User: The target is a DUF669 domain-containing protein from Bacillaceae: MGEFDDIHMKFQELEDGRYIVRIEGFKREKTVHQTKPIRWDLKLMNESPLILPVKFSHIETNAGFQILMRELKNLGFSKPRSAKEFEEVMADLLGSIVEVSLTTTNKEEGYRELRFLRRLY

The starting nanobody, numbered sequentially along its chain, is: EVQLQASGGGLVQAGGSLRLSCAASGSSIDFYVMAWYRQSPGKERELVAKSSVLENYYADSVKGRFTISNDAAKNTVDLQMNSLKPEDTAVYYCNAVLPRTRGFYPVEDEVWGQGTQVTVSS

This is the structural model for those sequences.
């Protein structure tokens, strides 16, 4: 190990894989490019000092909306039939313990995705 | 990477209509937040309309007159402009935003099409 090992540990990233998280919250967040994704607040439920990448659900795009619908199905919810049902599902997710996958989708650019895989509690 | 080509501009009398079309190639518009902007001489570029599978956005100055629509089969995003006014005169630009997450940071890649001139005579 080198002279700056402590600094290297600070910049170490989580490896791709599966993690257990608690859903702490979510909000619609406007970006500088006039998009309005859902930003998720996830707490990693292990002892690692490493930080999860930020999860956004880009529900304004067709692809992003379909991904969220699939994620909700993975967590045990039928596709919401109304805005009210969607809000109820989202509220029910608060405090849930879920398994997520962390996947690098473009190694050169450093793009990564978090996906909801299943609900534990 | 997506490439955008805007078309459909022209000269029209006040009260008339035009339909702008943005043809996308190299990637599907299903992955992008698509929008139309416009810029009049001496003014800053402004957002006119933004497409969303939930609820489209329109600037107050065009609300009720303009309609944005995506066509995934044609890979196009159109702007139907009705009841045109001289103040709608501008160069119109198609815009695509690809949302991503890079490591610990959110990022967005933005792509612009070439402009198409719309001139509304009184």
């Amino acid at each position: 190990m080198g002279e700056f090992d402590d600094i290297h540990m600070k910049f170490q990233e989580l490896e791709d894989g599966r993690y257990i998280v608690r859903i702490e919250g979510f909000k619609r967040e406007k970006t500088v490019h006039q998009t309005k994704p859902i930003r998720w607040d996830l707490k990693l439920m292990n002892e690692s000092p490493l930080i999860l990448p930020v999860k956004f659900s880009h529900i304004e795009t067709n692809a992003g909306f379909q991904i969220l619908m699939r994620e909700l199905k993975n967590l045990g919810f039928s596709k919401p039939r109304s805005a009210k049902e969607f809000e109820e599902v989202m509220a029910d997710l608060l405090g849930s313990i879920v398994e997520v996958s962390l996947t690098t989708t473009n190694k050169e650019e450093g793009y990564r995705e978090l996906r909801f895989l299943r609900r534990l509690y | 990477e997506v490439q955008l080509q805007a078309s459909g501009g022209g000269l029209v009398q006040a009260g008339g209509s035009l339909r702008l079309s943005c043809a996308a190639s190299g990637s599907s518009i299903d992955f992008y937040v698509m929008a139309w902007y416009r810029q009049s001489p001496g003014k800053e570029r402004e957002l006119v309309a933004k497409s969303s599978v939930l609820e489209n956005y329109y600037a107050d100055s065009v609300k009720g007159r303009f309609t944005i629509s995506n066509d995934a089969a044609k890979n196009t995003v159109d702007l139907q402009m009705n009841s045109l006014k001289p103040e709608d005169t501008a160069v119109y630009y198609c815009n695509a935003v690809l949302p991503r997450t890079r490591g610990f940071y959110p990022v967005e890649d933005e792509v612009w099409g070439q402009g198409t001139q719309v001139t509304v005579s009184s």

Advisor: All structures and binding effects here are computed predictions, not measurements.

User: If the P99Q, R102Y variant were built, would it bind better than the starting design?

Advisor: Probably not; it is predicted to fall far short, so the start remains the baseline. In the binder's CDR3, Pro99 rests on target His58, while Arg102 forms a salt bridge with target Glu109 and lies against Tyr111. The variant has no reliable pose, so lost loop rigidity and charge pairing are only possible explanations.

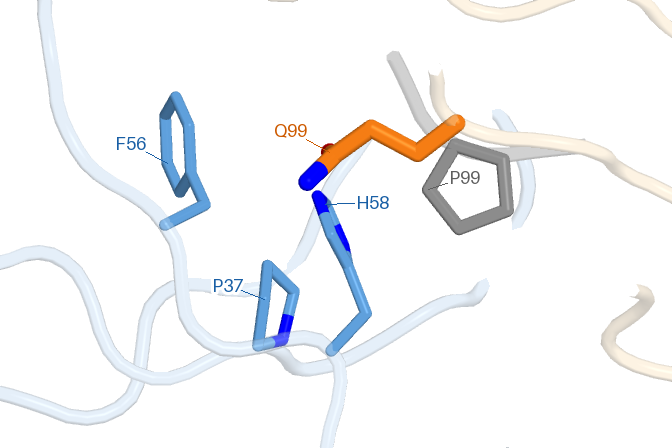
P99Q laid onto the earlier pose, with the old side chain gray, the new one orange, and target Pro37, Phe56 and His58 blue. Here and below, any dashes link polar atoms that lie close in one sampled model; the description keeps to bonds found in a majority of the models.

User: Does Y32D with R100G sacrifice binding strength?

Advisor: Yes, predicted strength drops sharply, and neither swap stays. Binder Tyr32 in CDR1 only grazes target Thr61, whereas binder Arg100 leans on target Tyr111. Glycine has no side chain to replace that packing, which may matter, but the variant cannot be placed with confidence.

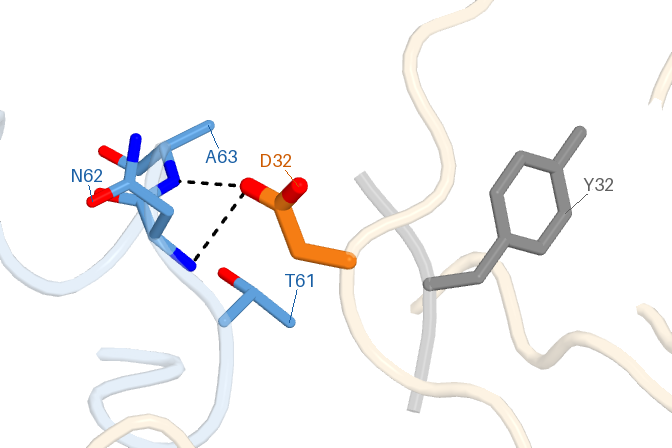
Y32D beside target Thr61, Asn62 and Ala63.

User: Does the D30N, T101N variant gain or lose affinity?

Advisor: It gains predicted affinity and becomes the baseline. Binder Asn30 keeps aspartate's backbone hydrogen bonds to target Asn62 and Ala63. Binder Asn101 keeps threonine's backbone bond to target Arg112, adds hydrogen bonds to His58 and Glu113, and touches Phe56. That longer polar reach plausibly outweighs a lost bond between binder Asp109 and target Tyr111, though neither swap is tested alone.

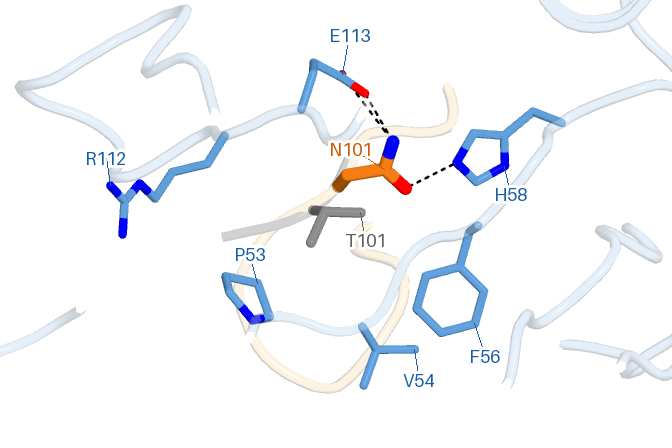
T101N among target Phe56, His58, Arg112 and Glu113.

User: Would R100G with N101T beat that baseline?

Advisor: Probably not; modelled binding is weaker, so both are dropped. Binder Gly100 gives up arginine's packing on target Tyr111, and restoring threonine at 101 removes the hydrogen bonds to target His58 and Glu113. Binder Asp109 regains its bond to target Tyr111, apparently too little compensation.

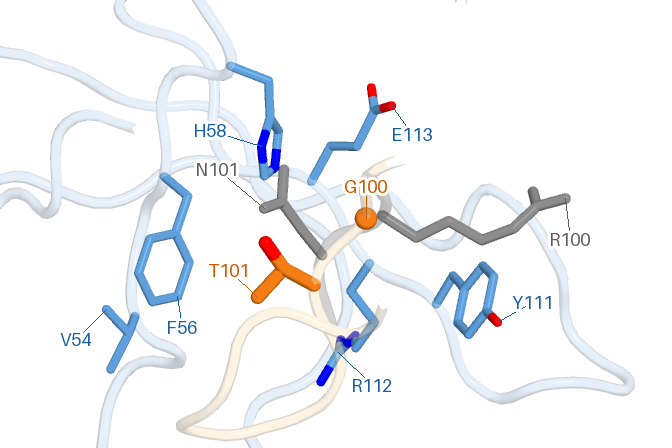
N101T and R100G near target His58, Tyr111, Arg112 and Glu113.

User: Do Y32T and R100L cost binding strength?

Advisor: Yes, the predicted cost is large, and the baseline stands. Leucine lacks the flat, charged tip that may suit binder Arg100 to target Tyr111, while threonine replaces a ring that only brushes target Thr61. Without a trustworthy pose, the blame cannot be divided.

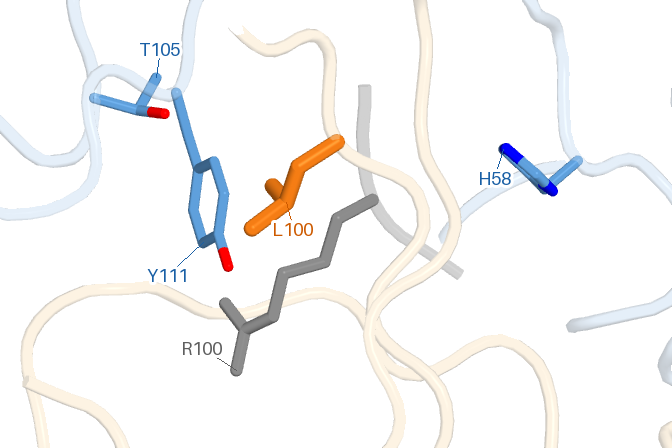
R100L near target His58, Thr105 and Tyr111.

User: Explain whether F104R with E110L gains or loses affinity.

Advisor: It loses computed affinity and is set aside. Binder Arg104 keeps phenylalanine's contact with target Ile51 but not Val54, suggesting that a charged side chain suits this hydrophobic patch less well. Binder Leu110 meets target His33 as glutamate does. Elsewhere, binder Asn101 loses its hydrogen bond to target His58.

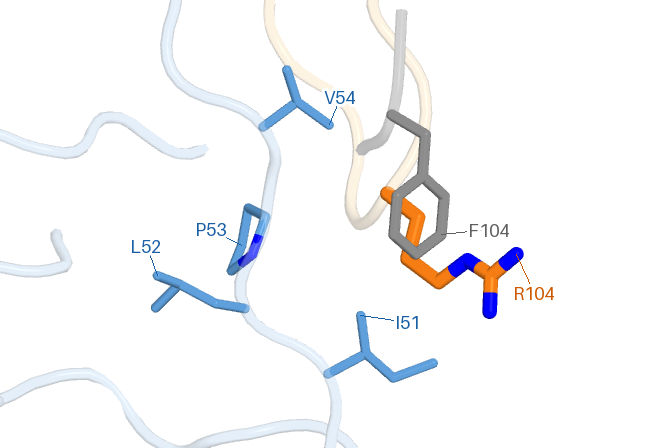
F104R beside target Ile51, Leu52, Pro53 and Val54.

User: Assuming the Y32L, V97I variant were built, would it beat the baseline?

Advisor: Most likely, yes; predicted binding improves, and both swaps carry forward. Binder Leu32, like tyrosine, hardly reaches target Thr61. Binder Ile97 sits on target His33 and Thr35 as valine does, perhaps filling the space better with its extra carbon. Binder Phe104 picks up target Pro53, but binder Asn101 lets go of target Glu113, so the contacts do not clearly explain the gain.

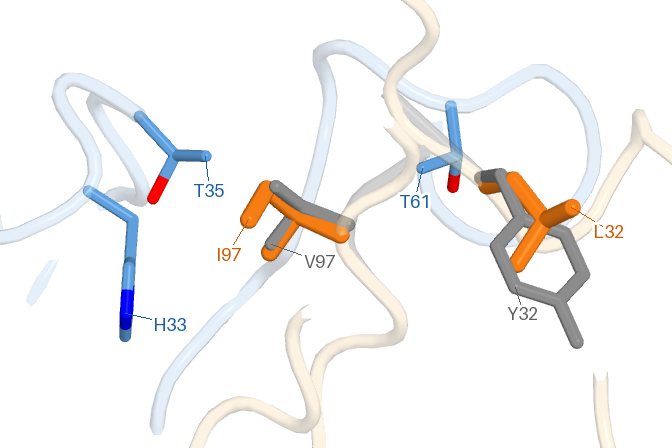
V97I and Y32L with target His33, Thr35 and Thr61.

User: Does L32F with K50R sacrifice strength?

Advisor: No, modelled strength is about the same, and the baseline is unchanged. Binder position 32 still only skims target Thr61. In CDR2, binder Lys50 bonds to the backbone of target Gln34 and pairs with Glu60. Arginine trades that salt bridge for a bond to the target's His33 backbone and packing on Gln34, possibly an even exchange.

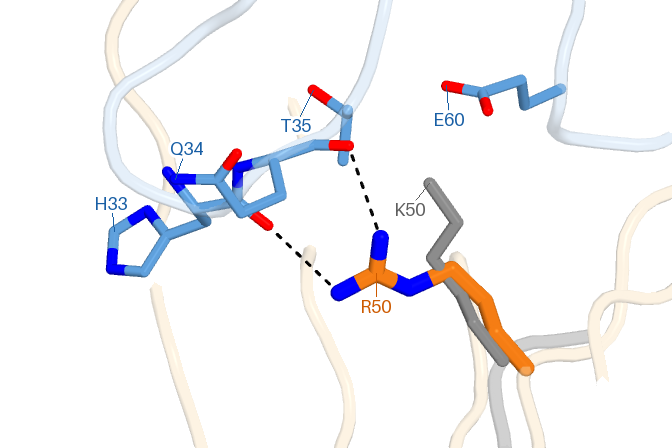
K50R near target His33, Gln34 and Glu60.

User: Does affinity rise or fall when K50R comes with F104W?

Advisor: Neither; predicted affinity is roughly conserved, and the pair is not kept. Here binder Arg50 scarcely contacts target His33 and Gln34, and binder Trp104 holds target Ile51 but loses Pro53. Binder Asn101 recovers its bond to target Glu113, which may offset those losses.

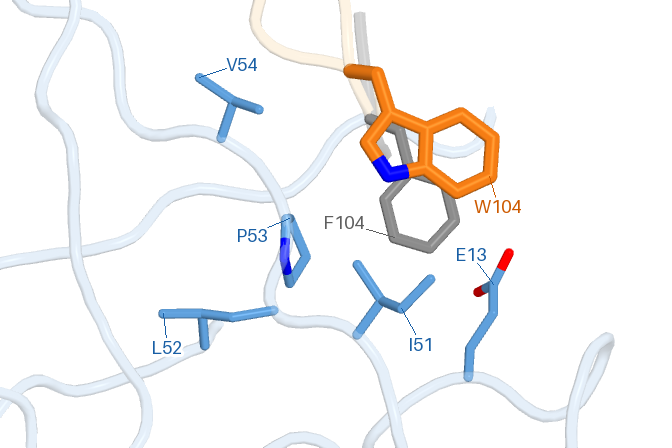
F104W beside target Glu13, Ile51 and Pro53.

User: Would V53R with E108Y outperform the baseline?

Advisor: Probably not; it is expected to fall short and is dropped. Binder Glu108 hydrogen-bonds to target Thr31, His33 and Thr35, whereas tyrosine packs there without any of those bonds. Binder Arg53 keeps most of valine's contacts and adds a bond to target Asn62, but brings its positive charge near target Lys79. Either the lost bonds or the repulsion could be responsible.

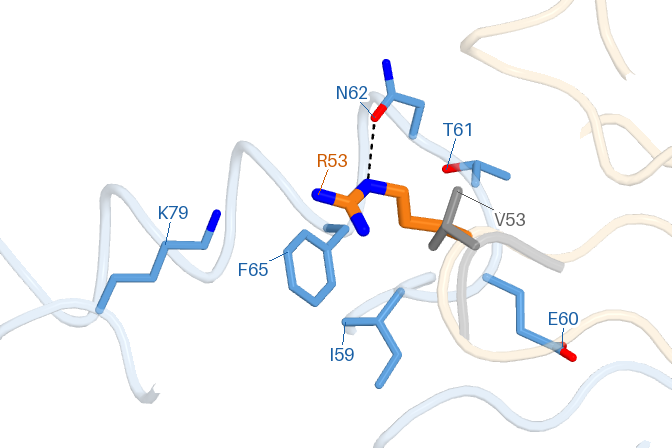
V53R among target Glu60, Asn62, Phe65 and Lys79.

User: Is strength sacrificed by P99H with E110K?

Advisor: Yes, predicted binding is far weaker, so the baseline holds. Binder His99 hydrogen-bonds to target His58, where proline only packs, and binder Lys110 still touches target His33 despite the charge reversal. However, binder Asn101 and Gly103 lose their bonds to target His58 and Val54, respectively. Proline may shape the loop for those neighbors.

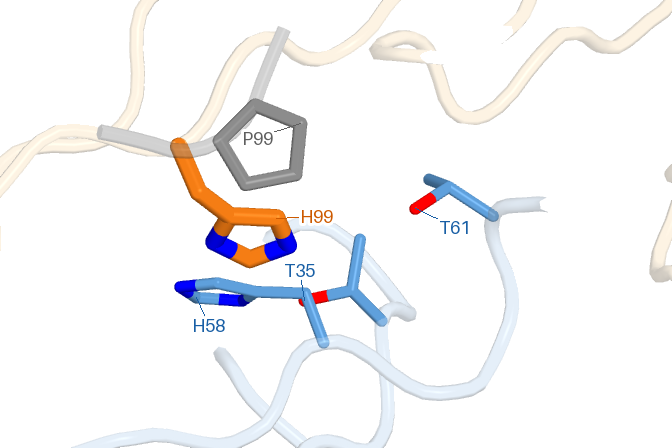
P99H with target Thr35, His58 and Thr61.

User: Does the V33I, P106L step gain or lose affinity?

Advisor: It gains modelled affinity and becomes the baseline. Binder Val33 touches only target Thr35, while isoleucine also reaches Glu60 and Thr61. Binder Leu106 takes over proline's contact with target Phe56, and binder Asn101 bonds to target Glu113 again. Modestly larger aliphatic side chains seem to fit more snugly, though the credit belongs to the pair.

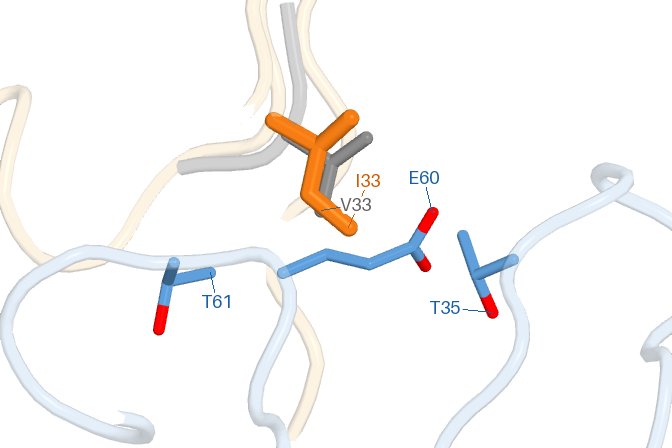
V33I against target Thr35, Glu60 and Thr61.

User: If I33F and L106W were built in, would they beat this baseline?

Advisor: Probably not; computed binding falls far short, and neither stays. Both rings touch more of the target, with binder Phe33 adding target His58 and binder Trp106 adding target Thr31, Pro37 and His58. Yet binder Asn101 loses its bonds to target His58 and Glu113, and binder Gly103 its bond to target Val54. The bulk may push CDR3 out of register.

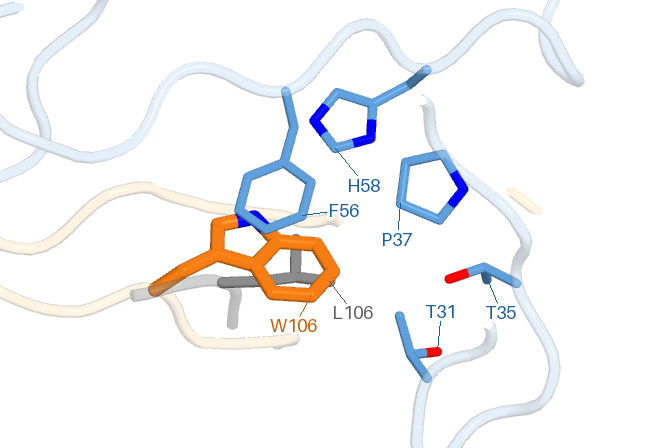
L106W among target Thr31, Pro37, Phe56 and His58.

User: Does I97L with E108D give up strength?

Advisor: Yes, predicted strength falls, so the baseline stays. Binder Leu97 keeps target His33 but loses Thr35. Binder Asp108 bonds only to target His33, probably being too short to reach Thr31 and Thr35 as glutamate does. The salt bridge from binder Lys50 to target Glu60 also disappears.

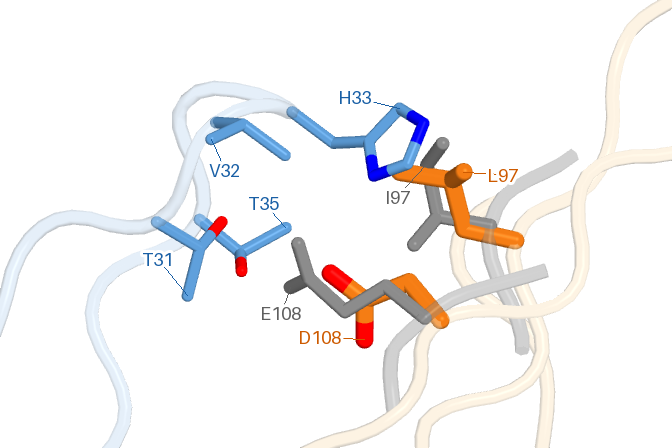
E108D and I97L beside target Thr31, His33 and Thr35.

User: Explain whether G103S with F104H gains or loses affinity.

Advisor: Neither; expected affinity is about level, and the swaps are not adopted. Binder Ser103 keeps glycine's backbone bond to target Val54, loses the one to Gly110 and bonds to Glu13. Binder His104 gives up phenylalanine's packing on target Ile51, Leu52 and Pro53. A salt bridge forms between binder Arg102 and target Glu109 as binder Lys50 loses its own, so gains and losses may cancel.

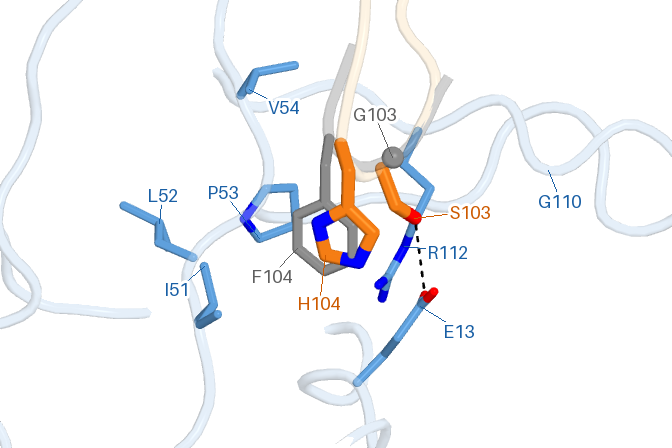
G103S and F104H near target Glu13, Ile51, Pro53, Val54 and Gly110.

User: Would a variant with F31Y and L54F bind better?

Advisor: Probably not; it is predicted to be even with the baseline, which stays. Binder position 31 still rests on target Ala63, and binder position 54 on target Ile59 and Phe65, so these rings appear to serve the same purpose. Binder Lys50 and Val53 each lose a bond to the target's backbone, without an evident net cost.

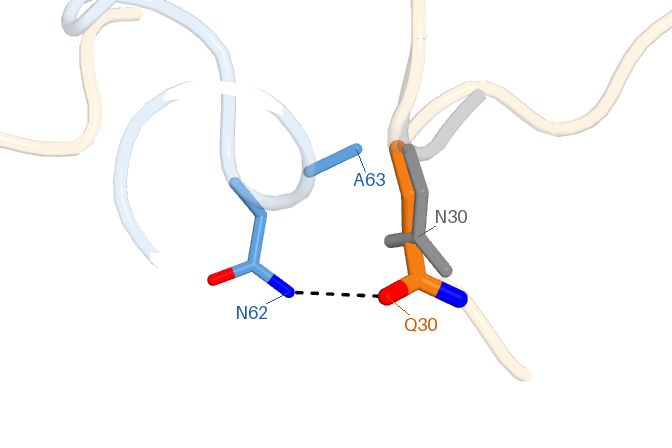
L54F beside target Ile59, Glu60 and Phe65.

User: Does N30Q with R100D sacrifice binding strength?

Advisor: Yes, a great deal in the prediction, and both are discarded.

Correction of order aside, binder Gln30 keeps asparagine's contacts with target Asn62 and Ala63. Binder Asp100 still touches target Tyr111 but lacks arginine's hydrogen bond to it, and binder Asn101 loses its bonds to target His58 and Glu113. The charge reversal is the likelier cause, though it is not isolated. This step comes before F31Y with L54F, and both share the same baseline.

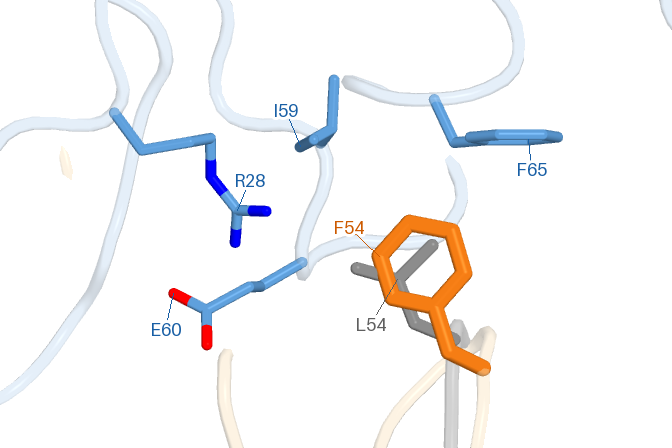
L54F, from the F31Y, L54F step, beside target Ile59, Glu60 and Phe65, whereas the preceding close-up actually shows N30Q beside target Asn62 and Ala63.

User: Is affinity gained or lost with N30G and L54W?

Advisor: Much predicted affinity is lost, and the baseline stands. The nanobody adopts a different pose. Binder Gly30 bonds to target Arg70 instead of Asn62 and Ala63, and binder Trp54 leaves target Ile59 and Phe65 for a surface including Met69, Lys73 and Pro80. Tryptophan may be too large where phenylalanine fits, or glycine may loosen CDR1.

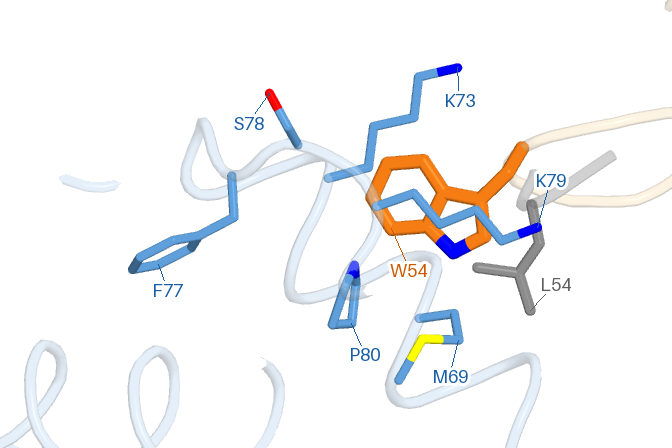
L54W, with the old binder laid onto the new pose, near target Met69, Lys73, Lys79 and Pro80.

User: Which design is best overall?

Advisor: The one carrying D30N, Y32L, V33I, V97I, T101N and P106L. It is predicted to bind far better than the start, with a confidently modelled interface: EVQLQASGGGLVQAGGSLRLSCAASGSSINFLIMAWYRQSPGKERELVAKSSVLENYYADSVKGRFTISNDAAKNTVDLQMNSLKPEDTAVYYCNAILPRNRGFYLVEDEVWGQGTQVTVSS

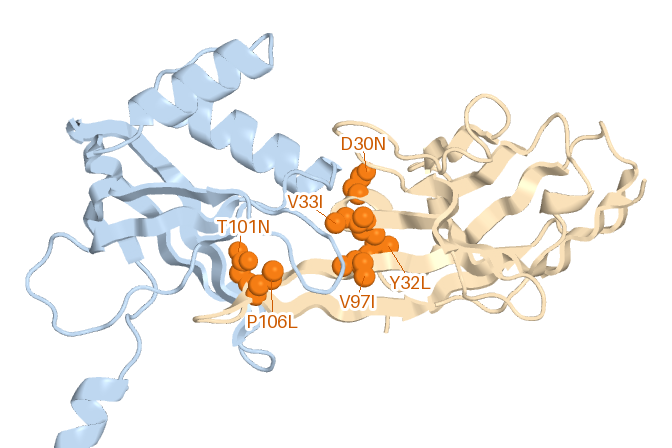
The final complex, with the target pale blue, the binder pale orange and the side chains that differ from the start as orange spheres.

User: What does this target want from a binder?

Advisor: The predictions favor a CDR3 with well-placed hydrogen bonds: binder Arg100 on target Tyr111, binder Asn101 between target His58 and Glu113, and binder Glu108 reaching target Thr31, His33 and Thr35. Binder Pro99 may hold that loop in shape. The other loops contribute backbone bonds, from binder Asn30 to target Asn62 and Ala63, and from binder Val53 to target Glu60.

Around these, they favor moderate hydrophobic side chains: binder Ile33 and Ile97 on target Thr35, binder Leu106 on target Phe56, and leucine or phenylalanine at binder position 54 against target Ile59 and Phe65. Binder position 104 appears to accept several rings, and position 50 either lysine or arginine.

They disfavor binder variants that replace Pro99 or Arg100, shorten Glu108 or make it aromatic, put large rings at both 33 and 106, or carry Trp54, Arg53 or Arg104. Since every step pairs two swaps, each single-position preference remains an inference.